Mutational analysis of a nanobody designed against an RNA pyrophosphohydrolase

The target was RNA pyrophosphohydrolase from Paenibacillus: MEHSDKERQIIVTGGAIIRDQHNRILWQKRADSNDWGLPGGGMHAGETVEETMIREVKEETGLAVISSTLYAVYSGERLKYTYPGGDDVVFVMFIFDAVADLEDKIASDGKTLLFEDDDHESVTFVFYPIEEMNIEQINPAQRPLFEDLSQQDQQQGILRN

The starting nanobody, numbered sequentially along its chain, was: DVQLVESGGGSVQAGGSLRLSCAASGKTSDILVMGWFRQAPGKEREGVAAGTVEYGRTYYADSVKGRFTVSLDNAENTVYLQMNSLKPEDTALYYCAAIVNYAGGILKAEYYDYWGQGTQVTVSS

In silico complex, binder last:
Amino acid sequence: MEHSDKERQIIVTGGAIIRDQHNRILWQKRADSNDWGLPGGGMHAGETVEETMIREVKEETGLAVISSTLYAVYSGERLKYTYPGGDDVVFVMFIFDAVADLEDKIASDGKTLLFEDDDHESVTFVFYPIEEMNIEQINPAQRPLFEDLSQQDQQQGILRN
Amino acid sequence: DVQLVESGGGSVQAGGSLRLSCAASGKTSDILVMGWFRQAPGKEREGVAAGTVEYGRTYYADSVKGRFTVSLDNAENTVYLQMNSLKPEDTALYYCAAIVNYAGGILKAEYYDYWGQGTQVTVSS
């Protein structure tokens, strides 16, 4: 029986921390699973990882990123993940602090992102205070990121292992 | 802090052109958006055009689309407004402004952190 760690597919991702005027972070909530995560996704050949983040944010949220700075790169053992279908992967997650154009994008509740055209029926985006979130509801691959964001005194370099 | 200085205003006949310039100084690395606003006597200040610094996106009020062009020269920390096909209703005091914090509305004055003193544009019929 062969060890699967050498055979794991490496997926490079670009994701974004997008904040509103109340310093809440934009989180994706799946209606059927209560699984929370930042907007983002996998890199295509020919893109920079910054371009990946911009494209995925636009595709998933409709938001135009107008500025960004690299927040951190997550890699290593903590980024191993097995999809429900059995596919074993390991992520290299590039996370950006991003500023997006939020004009007329927020629902009357003051926190939910509006969609003009709904291309993703099971996905909701909500600006949510991180101190009110529970790590067990965070996508497993993003839990190291969530821990770092939850700790105000985190003094880490760019590389997070 | 950021300082903004406009130039290029003046008087022109309807159908004419003017080019406004705005030079930024101080902590210009913090600027996310540079925009142009205008205020006619007795009216509220309104957004005209704006450009984002990092990715070069441009925004225009409906009343100026196709006539005005905003551009940024990041090397000179300068934003320009090329105004063509000017109409008497374009007469106003034009302000340069900058966003450094939060982009809740690119053409919304309440989100702009720094303002210039304004330059007068007068369009005669």

All structures and binding outcomes described here were computed, and none was measured.

The first variant carried Y102→F in CDR3, where the tyrosine lay against target D20, Q21 and L102. Its predicted association was about on par with that of the starting design, which was retained. The phenylalanine met target R19, D20, Q21 and V99, suggesting that the hydroxyl was dispensable here.

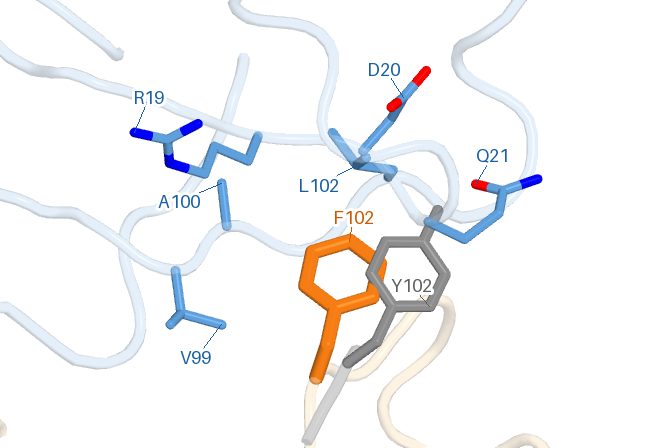
Y102→F beside target R19, D20, Q21 and V99, with the old side chain gray, the new one orange and target residues blue. The close-ups each come from a single predicted structure, whose polar contacts are dashed; the description keeps to bonds found in a majority of the models.

In R57→Y + Y111→E, the CDR2 arginine had hydrogen-bonded to the backbone of target V65 and touched A64, while the CDR3 tyrosine had grazed target Q21. Modelled binding held roughly steady, and neither mutation was kept. Y57 still touched target A64 but lacked the hydrogen bond, and E111 found no lasting partner, so the lost contacts seemed to matter little.

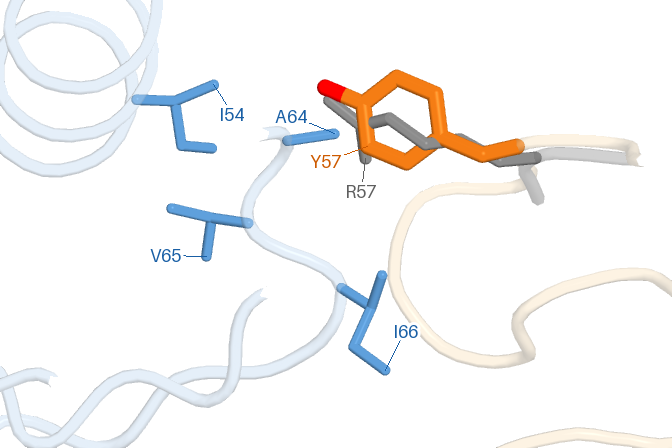
R57→Y near target A64, V65 and I66.

E54→K reversed a CDR2 charge. The glutamate had sat near target E50, resting on S67 and hydrogen-bonding to the S68 backbone. The mutation boosted predicted binding, giving a new best design so far. The lysine kept the hydrogen bond and formed a salt bridge with target E50, so the gain probably came from turning repulsion into attraction.

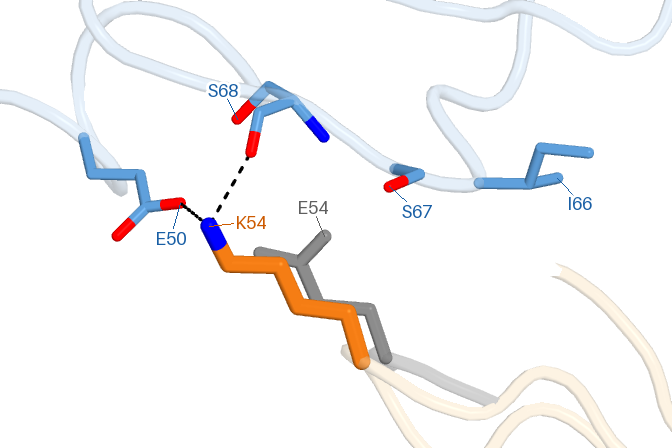
E54→K with target E50, S67 and S68.

G105→Y added a ring in CDR3 where glycine had barely reached target E103. Next to the best design so far, this variant was predicted to bind about equally well and was set aside. Y105 lay on target L102 and E103, and binder G104 gained a backbone hydrogen bond with L102. However, binder Y102 shifted from target I66, V99 and D101 to D20 and Q21, perhaps cancelling the gains.

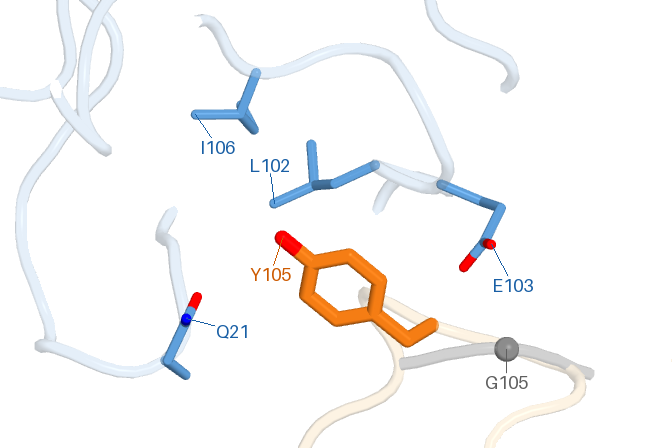
G105→Y beside target L102 and E103.

Y55→F + Y59→D altered two binder tyrosines. Y55 had hydrogen-bonded to target E50 and S68 while lying against E50, I54, V65, I66 and S67, and Y59 had skimmed target I66 and D101. Predicted association was strongly disfavored relative to the best design so far, and no reliable complex emerged. An aspartate near target D101 may have been repelled, although the two mutations were not separated.

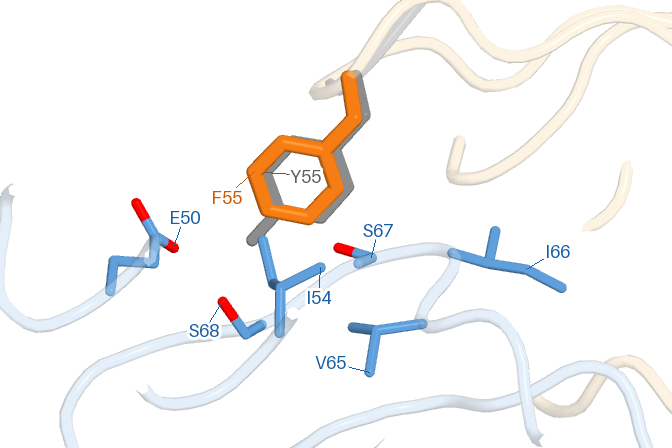
Y55→F among target E50, I54, V65, I66 and S68.

The next variant combined Y55→F + R57→L + Y102→F + G105→Y. Binder Y55 had held the contacts just described, R57 had bonded to the target V65 backbone, Y102 had touched target I66, V99 and D101, hydrogen-bonding to the last, and G105 had grazed target E103. Modelled binding rose sharply, and this became the best design so far.

F55 kept the tyrosine's packing without its hydrogen bonds, L57 settled on target I66, F102 on D20 and Q21, and Y105 on L102 and E103. Binder G104 gained a backbone hydrogen bond with target L102, while binder Y59 and Y111 met target D101 and Q21, respectively. More nonpolar packing around target I66 and a reseated CDR3 may have acted together, but no single mutation could be credited. The tolerance of F55 also pointed toward D59 as the preceding variant's liability.

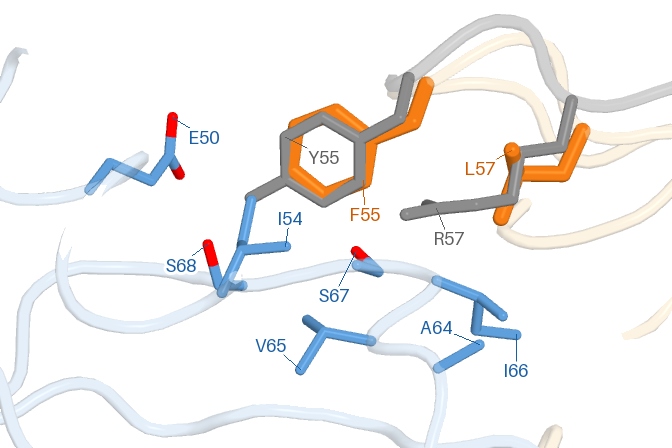
Y55→F and R57→L around target I54, V65 and I66.

Y105→D replaced the binder ring lying on target L102 and E103. It greatly reduced predicted binding, and the nanobody could no longer be placed with confidence. Aspartate probably both gave up the packing and brought a negative charge to an acidic loop containing target D101 and E103.

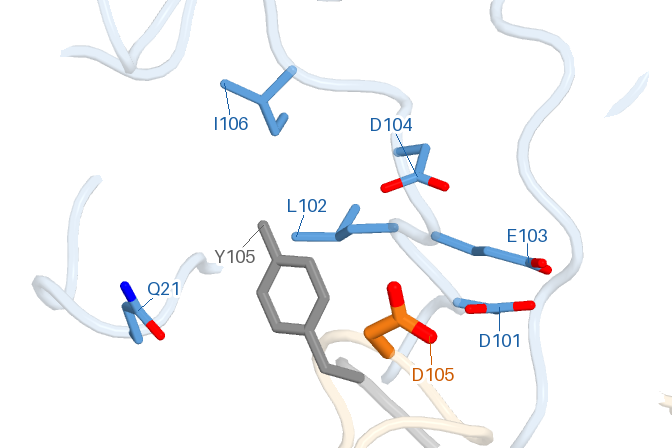
Y105→D near target D101, L102 and E103.

F102→L + A103→T + Y105→N + Y111→I changed much of CDR3. Binder F102 had touched target D20 and Q21, A103 had brushed I66, V99 and A100, Y105 had covered L102 and E103, and Y111 had met Q21. This variant was predicted to bind far worse than the best design so far and had no dependable pose. Losing three aromatic rings together was a plausible cause, though individual effects were unresolved.

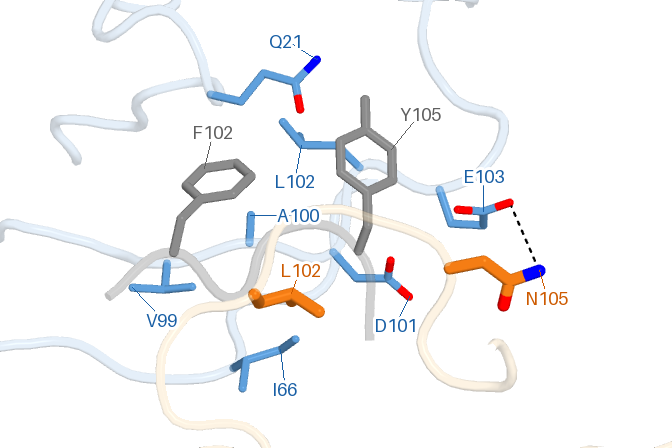
F102→L and Y105→N near target Q21, L102 and E103.

L57→F + Y59→F altered binder residues resting on target I66 and D101, respectively. Computed association was heavily disfavored relative to the best design so far. Both phenylalanines kept their predecessors' partners, so the contacts did not explain the decline.

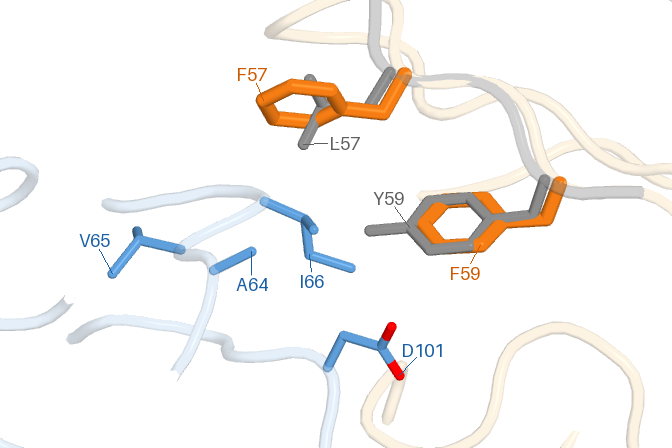
L57→F and Y59→F beside target I66 and D101.

F55→Y + F102→L + Y105→L + K108→N spanned two binder loops. F55 had occupied the patch around target I54 and I66, F102 had met D20 and Q21, Y105 had covered L102 and E103, and K108 had formed a salt bridge with E103. Modelled binding dropped steeply, leaving the binding mode uncertain. Since earlier designs had accommodated Y55, the loss of two CDR3 rings and the salt bridge seemed the likelier cause.

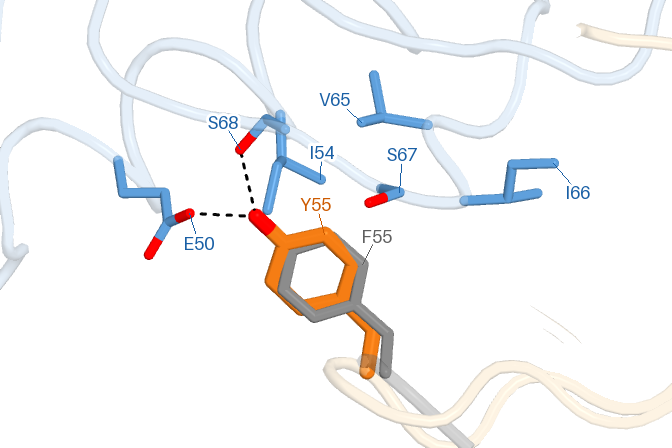
F55→Y among target E50, I54, I66 and S68.

F102→R placed a charged side chain where the binder's ring had lain against target D20 and Q21. This mutation alone severely reduced predicted binding, and no credible pose was found. Although target D20 offered an opposite charge, the site apparently preferred a flat ring, and nearby target R19 may have repelled the arginine.

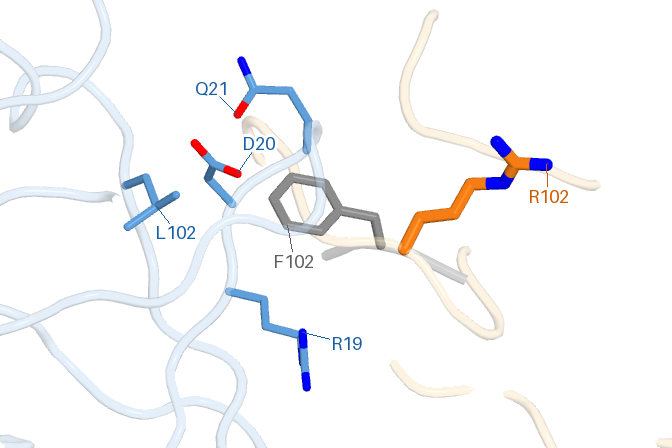
F102→R, overlaid on the earlier design's pose, near target R19, D20 and Q21.

V33→A shortened a CDR1 side chain that only just reached target I66. The variant was predicted to bind worse than the best design so far. Alanine made no persistent target contact. So marginal a loss hardly explained the result, and the valine may also have supported the neighboring binder loops.

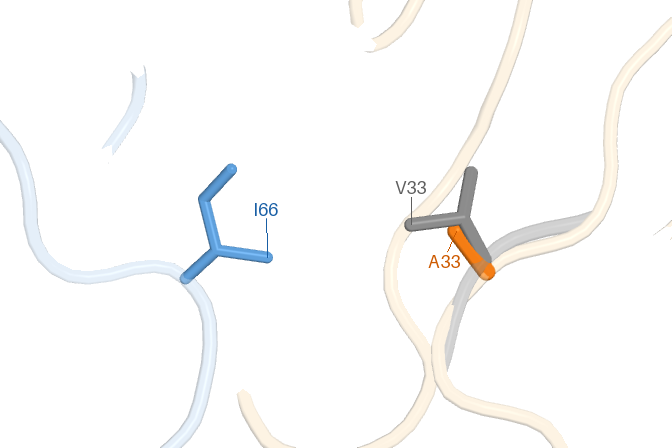
V33→A near target I66.

In K54→N + Y111→T, the binder lysine had paired with target E50 and bonded to the S68 backbone, and the tyrosine had rested on target Q21. Predicted association was much less favorable than for the best design so far, with no trustworthy pose. Losing the salt bridge probably contributed, given the earlier benefit of lysine, but the missing ring could also have mattered.

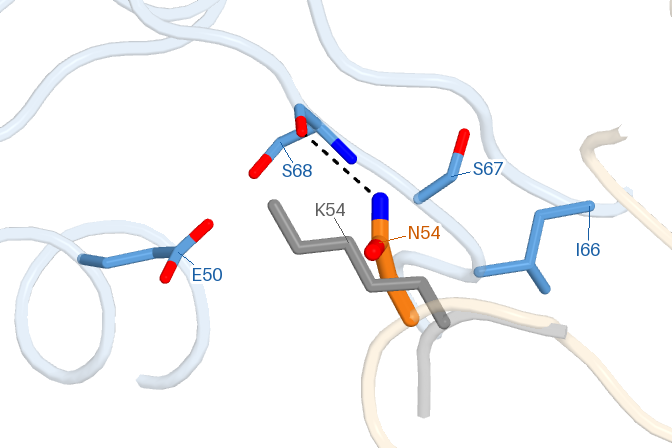
K54→N near target E50 and S68.

F102→Y + I106→S changed binder residues that had touched target D20 and Q21, and target I66, respectively. Modelled binding fell markedly. Y102 moved to target I66, V99 and D101, while S106 merely grazed E103. Binder Y105 lost target L102 and binder Y111 lost Q21, despite new hydrogen bonds from binder Y59 to target D101 and from the G104 backbone to target E103. Removing the isoleucine's nonpolar bulk may have let CDR3 slip, though the added hydroxyl could have contributed.

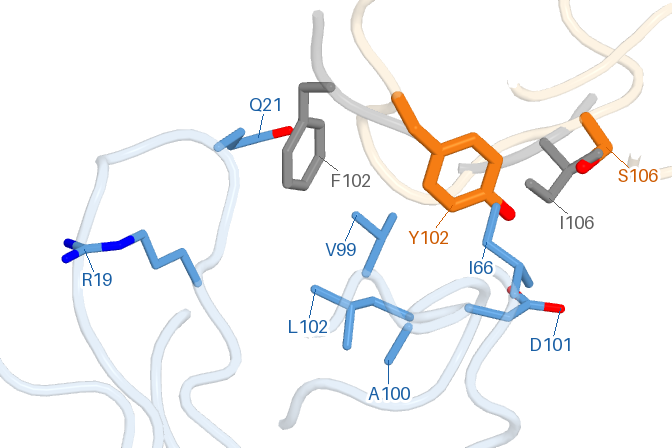
F102→Y and I106→S around target Q21, I66, V99 and D101.

L32→F + T52→I + L57→A + K108→R involved all three binding loops. Binder L32 had brushed target S67, T52 and L57 had both rested on I66, and K108 had paired with E103. The combination sharply reduced predicted binding and yielded no convincing complex. Crowding at binder positions 32 and 52 or lost packing at 57 could have been responsible, but these could not be distinguished.

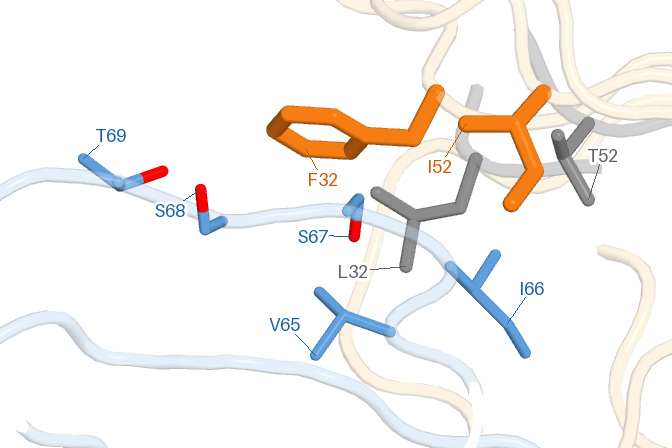
T52→I and L32→F near target I66 and S67.

In L57→I + F102→I + G104→L + Y105→E, binder L57 had touched target I66, F102 had met D20 and Q21, G104 had bonded to the L102 backbone, and Y105 had covered L102 and E103. The variant was predicted to bind far worse than the best design so far, and its placement was unreliable. Possible causes included the two lost rings, a glutamate beside target E103, and a backbone constrained by replacing glycine.

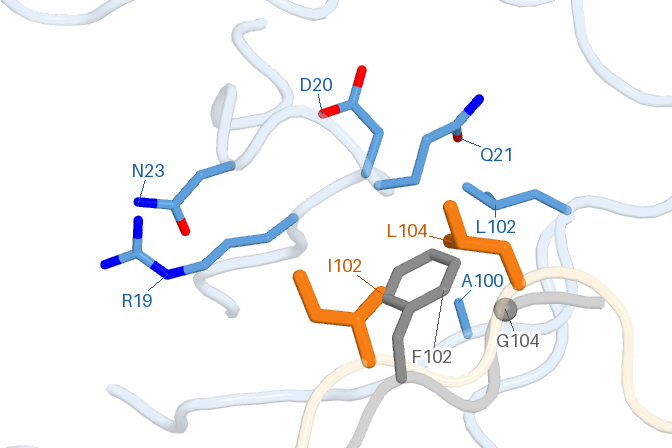
G104→L and F102→I near target D20, Q21 and L102.

L32→I + T52→S changed the binder leucine skimming target S67 and the threonine resting on target I66. Predicted association was favored over that of the best design so far, and both mutations were kept. I32 and S52 retained the same partners, while binder Y59 lost its contact with target D101, so the contacts offered no clear explanation for the gain.

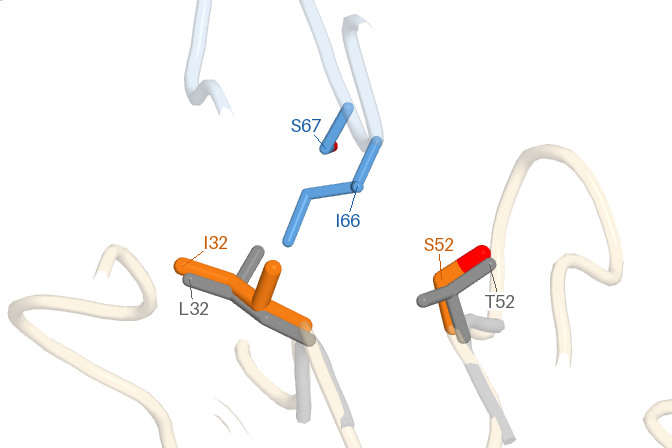
T52→S and L32→I beside target I66 and S67.

This variant was the best design overall. It carried L32→I + T52→S + E54→K + Y55→F + R57→L + Y102→F + G105→Y, had a confidently modelled interface, and was predicted to bind far better than the starting nanobody.

Its sequence was: DVQLVESGGGSVQAGGSLRLSCAASGKTSDIIVMGWFRQAPGKEREGVAAGSVKFGLTYYADSVKGRFTVSLDNAENTVYLQMNSLKPEDTALYYCAAIVNFAGYILKAEYYDYWGQGTQVTVSS

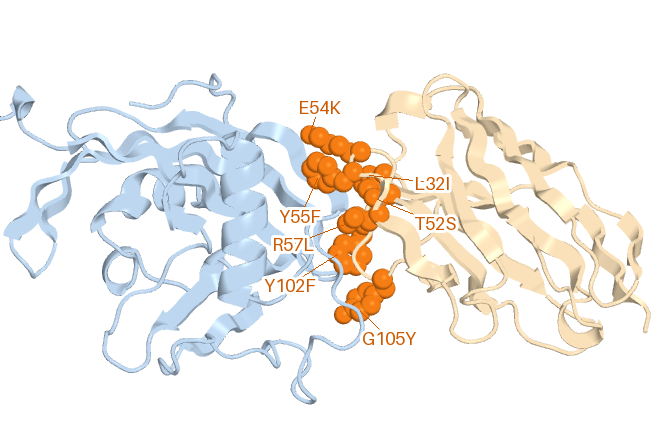
The final complex, with the target pale blue, the binder pale orange and side chains differing from the start shown as orange spheres.

Overall, the predictions favored a nonpolar core around target I66, built from binder F55, L57 and I106 with a small residue at 52, and flanked by lysines at 54 and 108 that paired with target E50 and E103. In CDR3 they favored phenylalanine at 102 against target D20 and Q21, tyrosine at 105 over target L102 and E103, and glycine at 104 bonding to the target backbone, with Y111 retained beside target Q21.

Single mutations argued against an acid at binder position 54, aspartate at 105, arginine at 102 and alanine at 33. Combined mutations suggested, less certainly, avoiding an acid at 59, a small polar residue at 106, added bulk at 32 and 52, and the removal of several CDR3 rings at once.